A two-helix minibinder against an exportin-like domain

One phenylalanine stood out on this target: in the starting model, both helices of the binder closed around it, bringing leucine, isoleucine, phenylalanine and arginine side chains against it. Beyond it ran a hydrophobic strip, with a histidine and an arginine along one edge. The target was an Exportin-1/Importin-beta-like domain-containing protein from the fabids, and the sequence used may be just one domain of it.

The target sequence: MKNYISEVIVQLSSNETSFRMERLYVNKLNVTLVQILKHEWPARWRSFIPDLVAAAKTSETICENCMVILKLLSEEVFDFSRGEMTQQKIKELKQSLNSEFQLIHELCLYVLSASQRTELIRATLSTLHAFLSWIPLGYIFESPLLETLLKFFPMPSYRNLTLQCCGS

The starting minibinder, 67 residues long: GERPKLKRLRRLLMELVELFIAFADAGDERRRSAELMAQRAETKAKIRRAFAEIVRDRARRARASGN

Computed backbone of the complex, before any changes:
Amino acid sequence: MKNYISEVIVQLSSNETSFRMERLYVNKLNVTLVQILKHEWPARWRSFIPDLVAAAKTSETICENCMVILKLLSEEVFDFSRGEMTQQKIKELKQSLNSEFQLIHELCLYVLSASQRTELIRATLSTLHAFLSWIPLGYIFESPLLETLLKFFPMPSYRNLTLQCCGS
Amino acid sequence: GERPKLKRLRRLLMELVELFIAFADAGDERRRSAELMAQRAETKAKIRRAFAEIVRDRARRARASGN
Repeated sequence: MKNYISEVIVQLSSNETSFRMERLYVNKLNVTLVQILKHEWPARWRSFIPDLVAAAKTSETICENCMVILKLLSEEVFDFSRGEMTQQKIKELKQSLNSEFQLIHELCLYVLSASQRTELIRATLSTLHAFLSWIPLGYIFESPLLETLLKFFPMPSYRNLTLQCCGS
Repeated sequence: GERPKLKRLRRLLMELVELFIAFADAGDERRRSAELMAQRAETKAKIRRAFAEIVRDRARRARASGN
């Protein structure tokens, strides 16, 4: 089941047309995948995060959707769906995300430094925001994430900032 | 729980990311973009000060306990 869902997600997010046209369906598949993962990861899919990161590196639209999946998974730490998970499973999810956070934030830093796609940058920032709400800050101190965020200057999607200096 | 200085740093980092998202959403609205840039600069300055305080506190504690 989870392999089939993940294959369809990758197929539909692999190009701009299918990703845009099927966005609601892909979003439903993302939620379904996360509901499976919150009970089956890491024990039944130990390589999920490395596999996700590898897929994300192949395409900006796949990467954008992978950020949505990571955000949804991070949000399950708080069990917004009325305590469907046991406290033990929440602890396991949190520990699993903590152990993989180096890969996750390295992907995020790469996107913020390399991407020109506004939608991907926005999704990446939304996902970082979700992790920042609970991740132990020791991970931030041991990485270039803080310095990168302090230096980050998002470009407007339409215009160069030098043109703004000429207007007033 | 999390110590107060770390809690403040976390809040400021989340605020900075929110400002980045708002800046991207503002597009070509020049006045809104300028306001967000000013808020971003202020938030970055607060983060630098909060982080420097944490680093100083950790250095003092390490020196005291290591000796």

All the structures and binding effects here were predicted by computer, and none was measured at the bench. In each trial, a script made mutations in the best design so far, which we will call the parent sequence. To keep the chains apart, remember that every residue we meet numbered above 100 belongs to the target, and the rest to the binder.

1. Predicted affinity after R10K+V17M stood below that of the parent sequence. On the binder's first helix, R10 had hydrogen-bonded to the backbone of target L132 and I135. Lysine kept only the bond to L132 and lay against L137, I140 and F141. The longer M17 added L128 and L132 to valine's contacts, but the binder shifted, and its L16 and F20 came off target L149. Either mutation could have been responsible, and neither was kept.

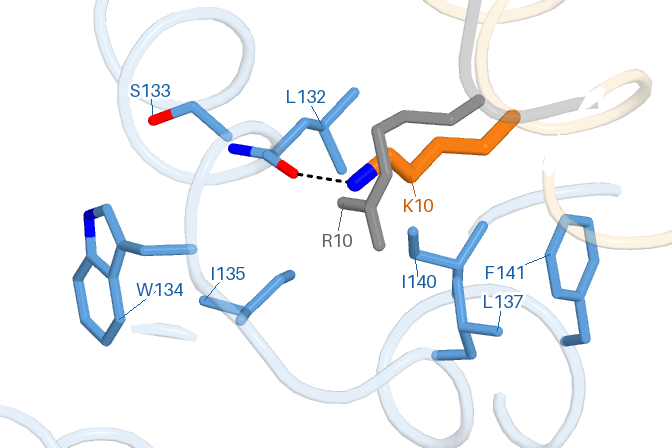
R10K near target L132, I135, L137, I140 and F141, with the old side chain in gray, the new one in orange and the target's residues in blue. In every panel, a dashed line is a polar contact in that particular model; a bond that most other predictions lack is treated as absent in the text.

2. M14L+R30E was expected to come out level with the parent sequence. Leucine at position 14 covered the same target residues as methionine, H129, L132 and S133, as one might expect of similarly sized hydrophobic side chains. On the second helix, R30 had only grazed target L163, and glutamate made no lasting contact, so there was probably little to lose. The parent sequence stayed as it was.

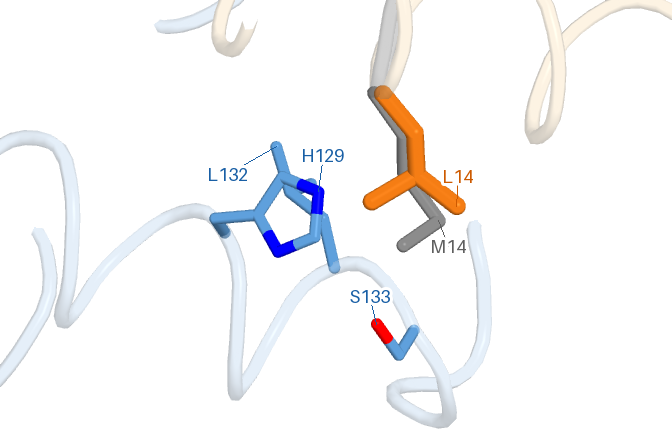
M14L beside target H129, L132 and S133.

3. D25W+D28E was assessed next, and the modelled binder underperformed the parent sequence by a wide margin. Binder D25 had formed a salt bridge with target R122. Tryptophan could only rest against that arginine, while E28, in the binder's loop, took over the salt bridge and touched T118. The binder moved, losing contacts from L6, L16 and F20 to the hydrophobic strip. Supplying the charge from the loop apparently did not make up for the disturbance.

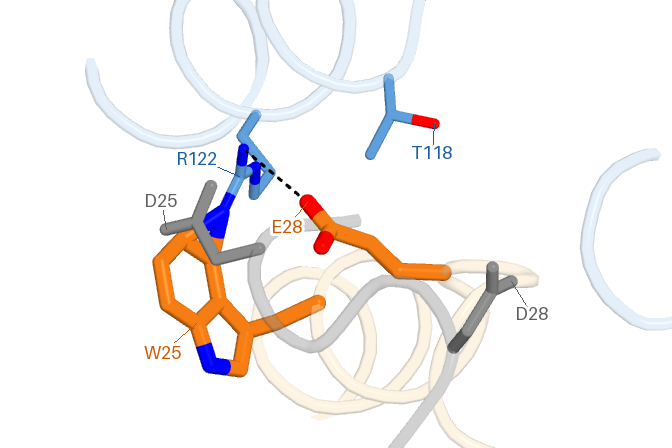
D25W+D28E with target T118 and R122, the old binder superimposed on the new pose.

4. Under I47L+R58Y, computed binding to the target was severely impaired. Both positions lay on the second helix, where I47 had rested on target L150 and R58 on F141, the phenylalanine we began with. Leucine met F153 instead, tyrosine found no stable partner, and the shifted binder also lost the contact between its L6 and F141. Leucine and isoleucine differ only in branching, so shape may have mattered, but this pair could not settle that.

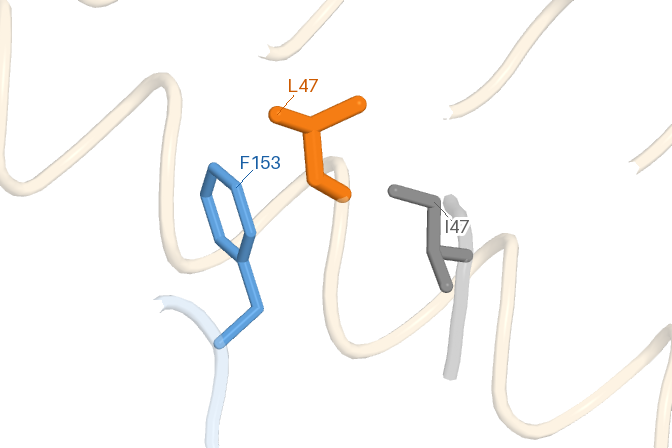
I47L next to target F153, with the old binder overlaid on the new pose.

5. For the D25L+D28Y variant, expected binding was far weaker than the parent sequence's. Two acidic side chains were gone, including the partner of target R122. The binder could not be placed reliably, so there were no new contacts to interpret. Both trials that removed D25 had now fared badly, which suggested that its salt bridge mattered, although D28 had changed each time too.

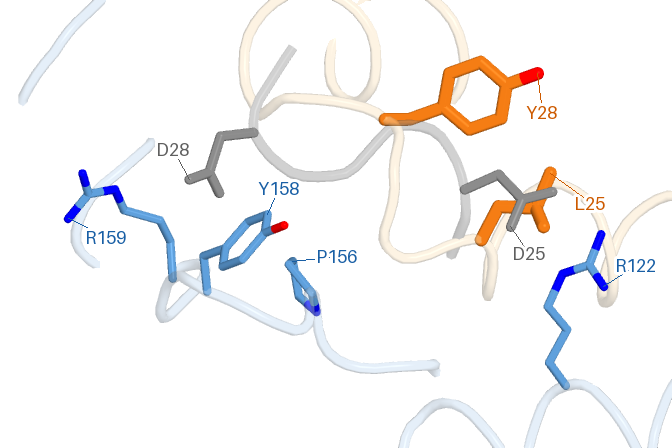
D25L+D28Y laid onto the earlier design's pose, near target R122, P156, Y158 and R159.

6. Against the target, F20M made for a better binder in the prediction. F20, on the first helix, had sat among target L125, L149, F152 and P154, and methionine retained L125 and F152. Elsewhere, binder R40 gained a hydrogen bond to the backbone of F152, while R58 left F141. A flexible side chain may have fitted this hollow more comfortably than a rigid ring, though the contacts alone did not explain the gain. F20M was carried forward into the parent sequence.

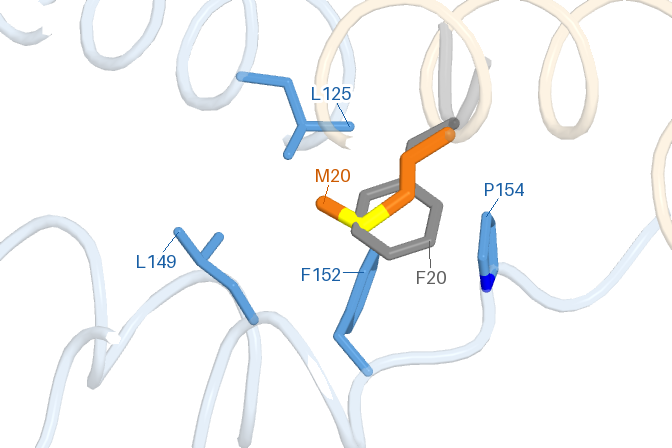
F20M among target L125, L149, F152 and P154.

7. Modelled affinity after I21W fell far below that of the parent sequence. Tryptophan touched target L125 just as isoleucine had, and binder R58 returned to F141, so the contacts offered no clear reason. One possibility was that the bulky indole was hard to accommodate so close to the target helix bearing R122, L125 and S126. Isoleucine stayed.

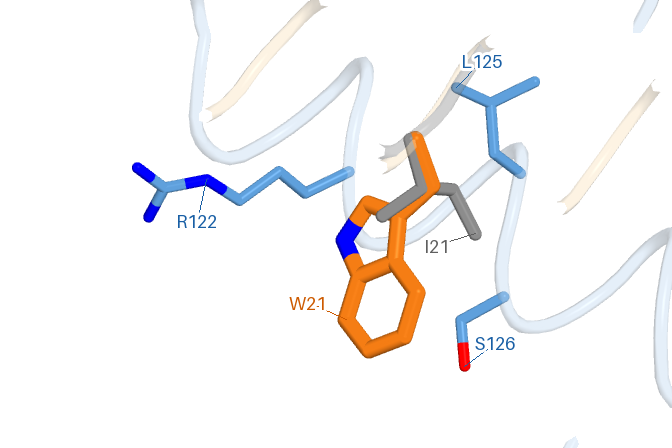
I21W facing target R122, L125 and S126.

8. M14L, now on its own, was predicted to finish even with the parent sequence. Once again leucine lay against target H129, L132 and S133, as methionine did. This patch seemed to accept either nonpolar side chain, with no special need for the sulfur, and M14 was retained.

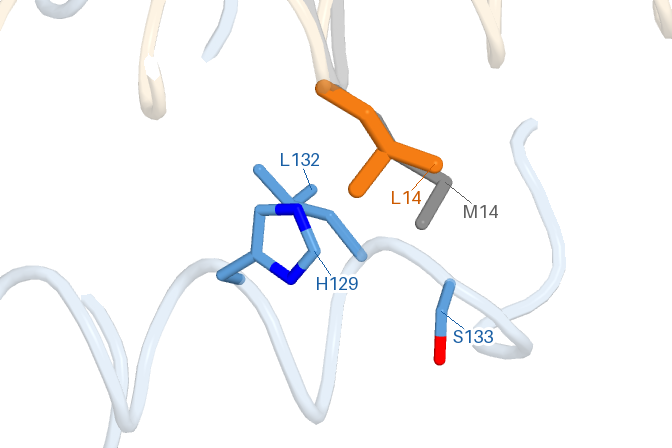
M14L against target H129, L132 and S133.

9. When A24I+R40I was assessed, the computed binder outperformed the parent sequence. A24, on the first helix, had hardly reached target P154, whereas isoleucine spanned P154 and R122. On the second helix, I40 gave up arginine's hydrogen bond to the F152 backbone and only brushed F153, but binder K44 picked up a bond to that backbone. Filling the space beside position 24 was a plausible source of the gain, although neither mutation was tried alone. Both joined F20M in the parent sequence.

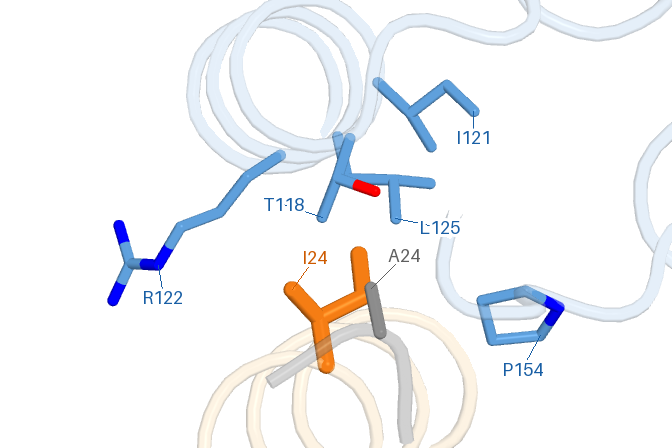
A24I amid target T118, I121, R122, L125 and P154.

10. Predicted binding under R48E was preserved. Arginine and glutamate at this second-helix position both leaned on target L150. Since reversing the charge made little difference, the contact probably relied on the carbon stretch that the two side chains share. The mutation was not adopted.

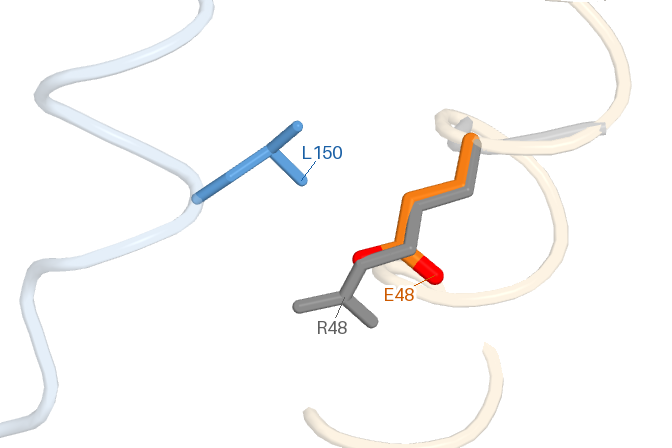
R48E beside target L150.

11. For M14I+R58K, we would have expected binding on par with the parent sequence's. Isoleucine at position 14 held on to target L132 but no longer reached H129 or S133. R58 lay on target F141 in this parent sequence, and lysine made no persistent contact. Those lost contacts appeared dispensable, and the parent sequence was left alone.

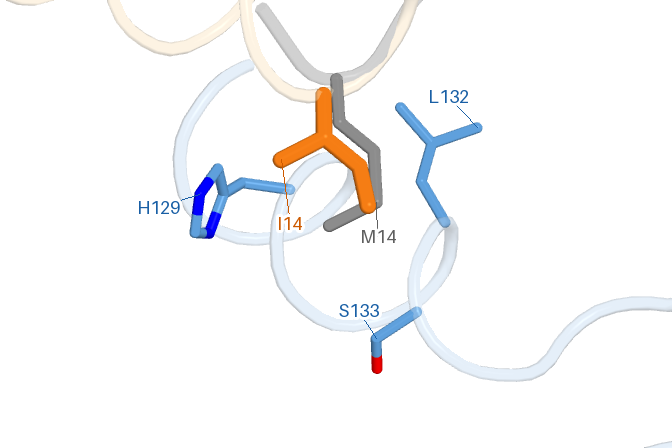
M14I with target H129, L132 and S133.

12. K7M+E29D made for an essentially unchanged binder in the model. Position 7 only skimmed target L137, whether as lysine or methionine, and neither acid at loop position 29 engaged the target steadily. Both presumably lay too far toward the margins to matter, and neither mutation was carried on.

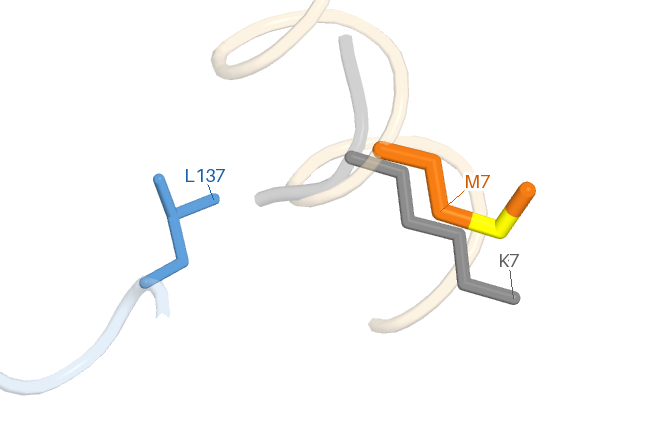
K7M near target L137.

13. Computed affinity after F23L+F51H stood level with that of the parent sequence. L23 kept the ring's contacts with target P154 and M155 and added F153. On the second helix, H51 sat against target F141 and L146 as phenylalanine had, perhaps because a flat ring could serve there even when more polar. The parent sequence kept both phenylalanines.

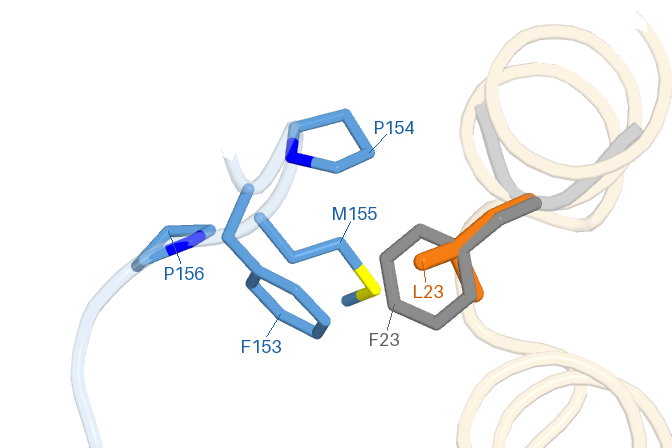
F23L alongside target F153, P154, M155 and P156.

14. I40D+I47Y was predicted to come out far behind the parent sequence. Tyrosine at position 47 kept only a glancing contact with target L150, where isoleucine had been seated, and D40 scarcely reached P154. The binder shifted, pulling its L16 and V17 off target L149 and rearranging the contacts of M20. An oversized ring or a charge beside a nonpolar surface could each have done this. As in trial 4, a large loss accompanied the weakening of the contact between position 47 and L150.

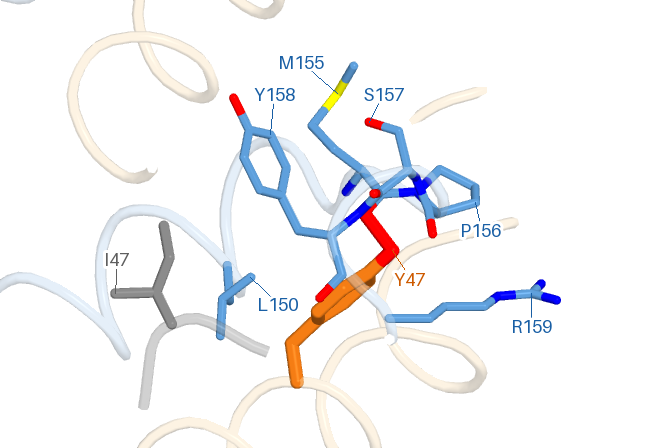
I47Y with target L150 and M155 through R159, the old binder superimposed on the new pose.

15. With R58W, the modelled binder performed like the parent sequence. Tryptophan took arginine's place on target F141, but binder I54 lost its own contact there. Binder V17 also left L149, while M37 gained M155. The larger ring seemed to trade one contact for another without net benefit, and it was not kept.

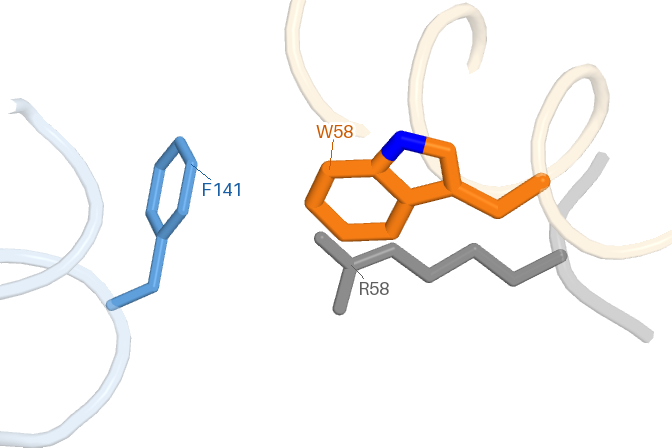
R58W next to target F141.

16. Under R10T, expected binding to the target was maintained. Threonine, much shorter than arginine, lost the hydrogen bonds to the backbone of target L132 and I135 and touched I140 instead. Binder M37 and V55 gained contacts with M155 and F141, respectively. Either those compensated or the hydrogen bonds were worth little. R10 stayed, but the result cast some suspicion on V17M in trial 1, albeit in a different parent sequence.

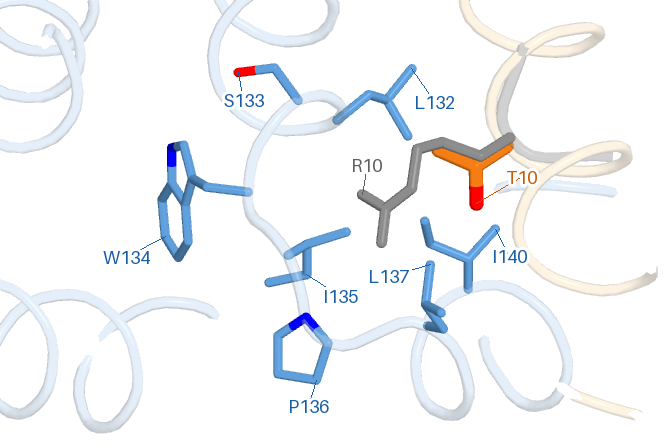
R10T beside target L132 through L137 and I140.

17. For the R58I variant, predicted binding was comparable to the parent sequence's. Isoleucine did not hold target F141, binder I54 lost it too, and V17 came off L149. The mutation was not taken up. Lysine, tryptophan and isoleucine had now all been tolerated at position 58, making I47L the likelier cause of the loss in trial 4, though tyrosine was never tried alone.

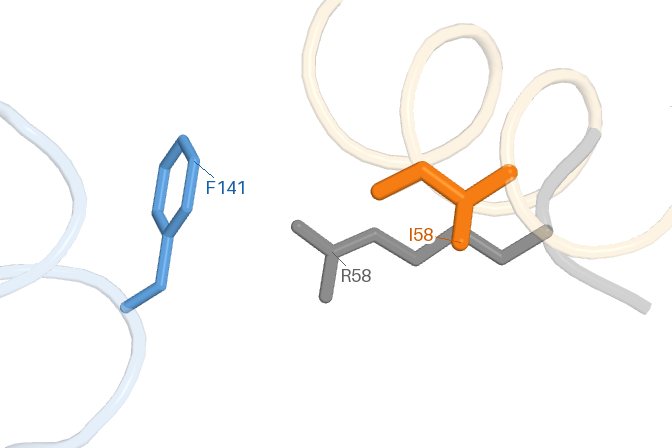
R58I near target F141.

18. Against the target, L16M made for a worse binder by prediction. L16, on the first helix, had rested on target L149, and methionine found no steady contact at all. Binder M20, F23 and I24 all came away from target P154, although M20 gained F153. Leucine's compact branch may have helped seat this whole stretch of helix, and it remained in the parent sequence.

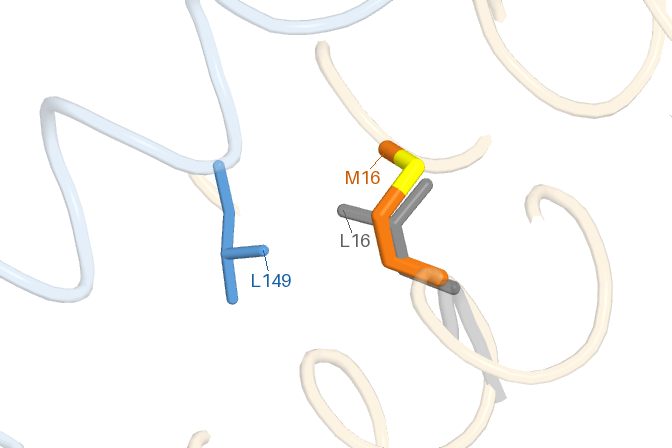
L16M beside target L149.

19. Modelled affinity after L13Y+I21Y stood far below that of the parent sequence. L13 had touched target L146, and I21 had lain along R122, L125 and S126. With the tyrosines, the binder took up a different pose altogether: Y13 met L137, I140, F141 and C166, hydrogen-bonding to the C166 backbone, while Y21 moved to L163. Together with I21W, this suggested that large aromatics did not suit position 21, though L13Y may have shared the blame.

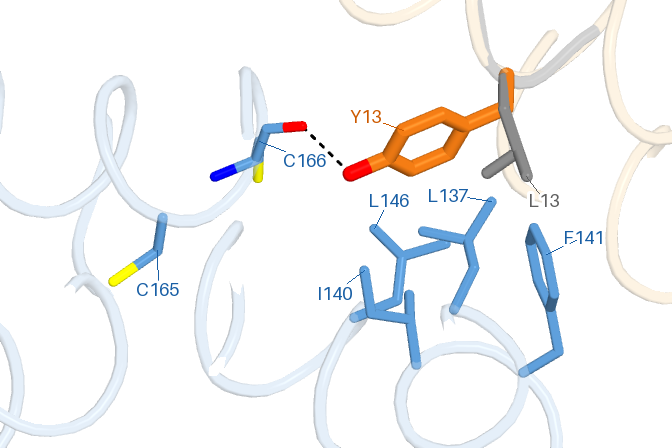
L13Y among target L137, I140, F141, L146 and C166, with the old binder overlaid on the new pose.

The best design overall was the one from trial 9, carrying F20M+A24I+R40I. It was predicted to bind far better than the starting design, and its interface was modelled with confidence.

The final sequence: GERPKLKRLRRLLMELVELMIAFIDAGDERRRSAELMAQIAETKAKIRRAFAEIVRDRARRARASGN

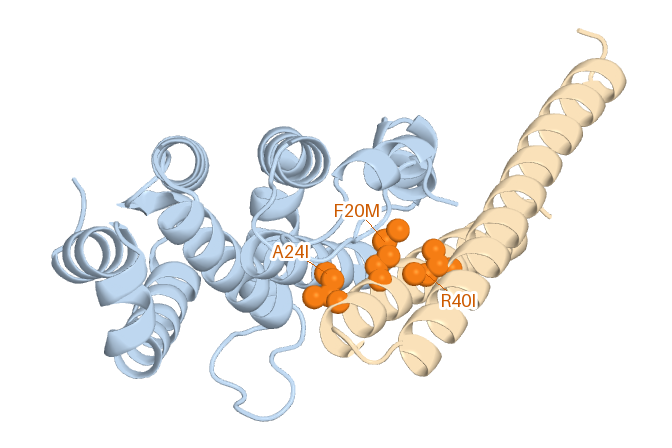
The whole final complex, with the target in pale blue, the binder in pale orange and the side chains of F20M+A24I+R40I as orange spheres.

So what did this target want from a binder? The predictions favored medium-sized hydrophobic side chains along the first helix: leucine at 16 against target L149, methionine at 20 among L125, F152 and P154, and isoleucine at 21 against L125. On the evidence of paired mutations, they also favored valine at 17, isoleucine at 24 between R122 and P154 together with isoleucine at 40, and isoleucine at 47 on L150. Aspartate at 25, opposite target R122, appeared worth keeping. The best design also retained hydrogen bonds from E18 to target H129 and from K44 to the backbone of L150 and F152, though neither position was varied.

Binder positions 7, 10, 14, 23, 29, 30, 48, 51 and 58 each accepted at least one substitution with little predicted effect. What the predictions disfavored was a large aromatic at 21, methionine at 16, and the pairs that replaced I47 or removed D25 and D28. They favored a close fit along the hydrophobic strip, and every variant that moved the binder from its seat was predicted to bind less well, whatever new contacts it made.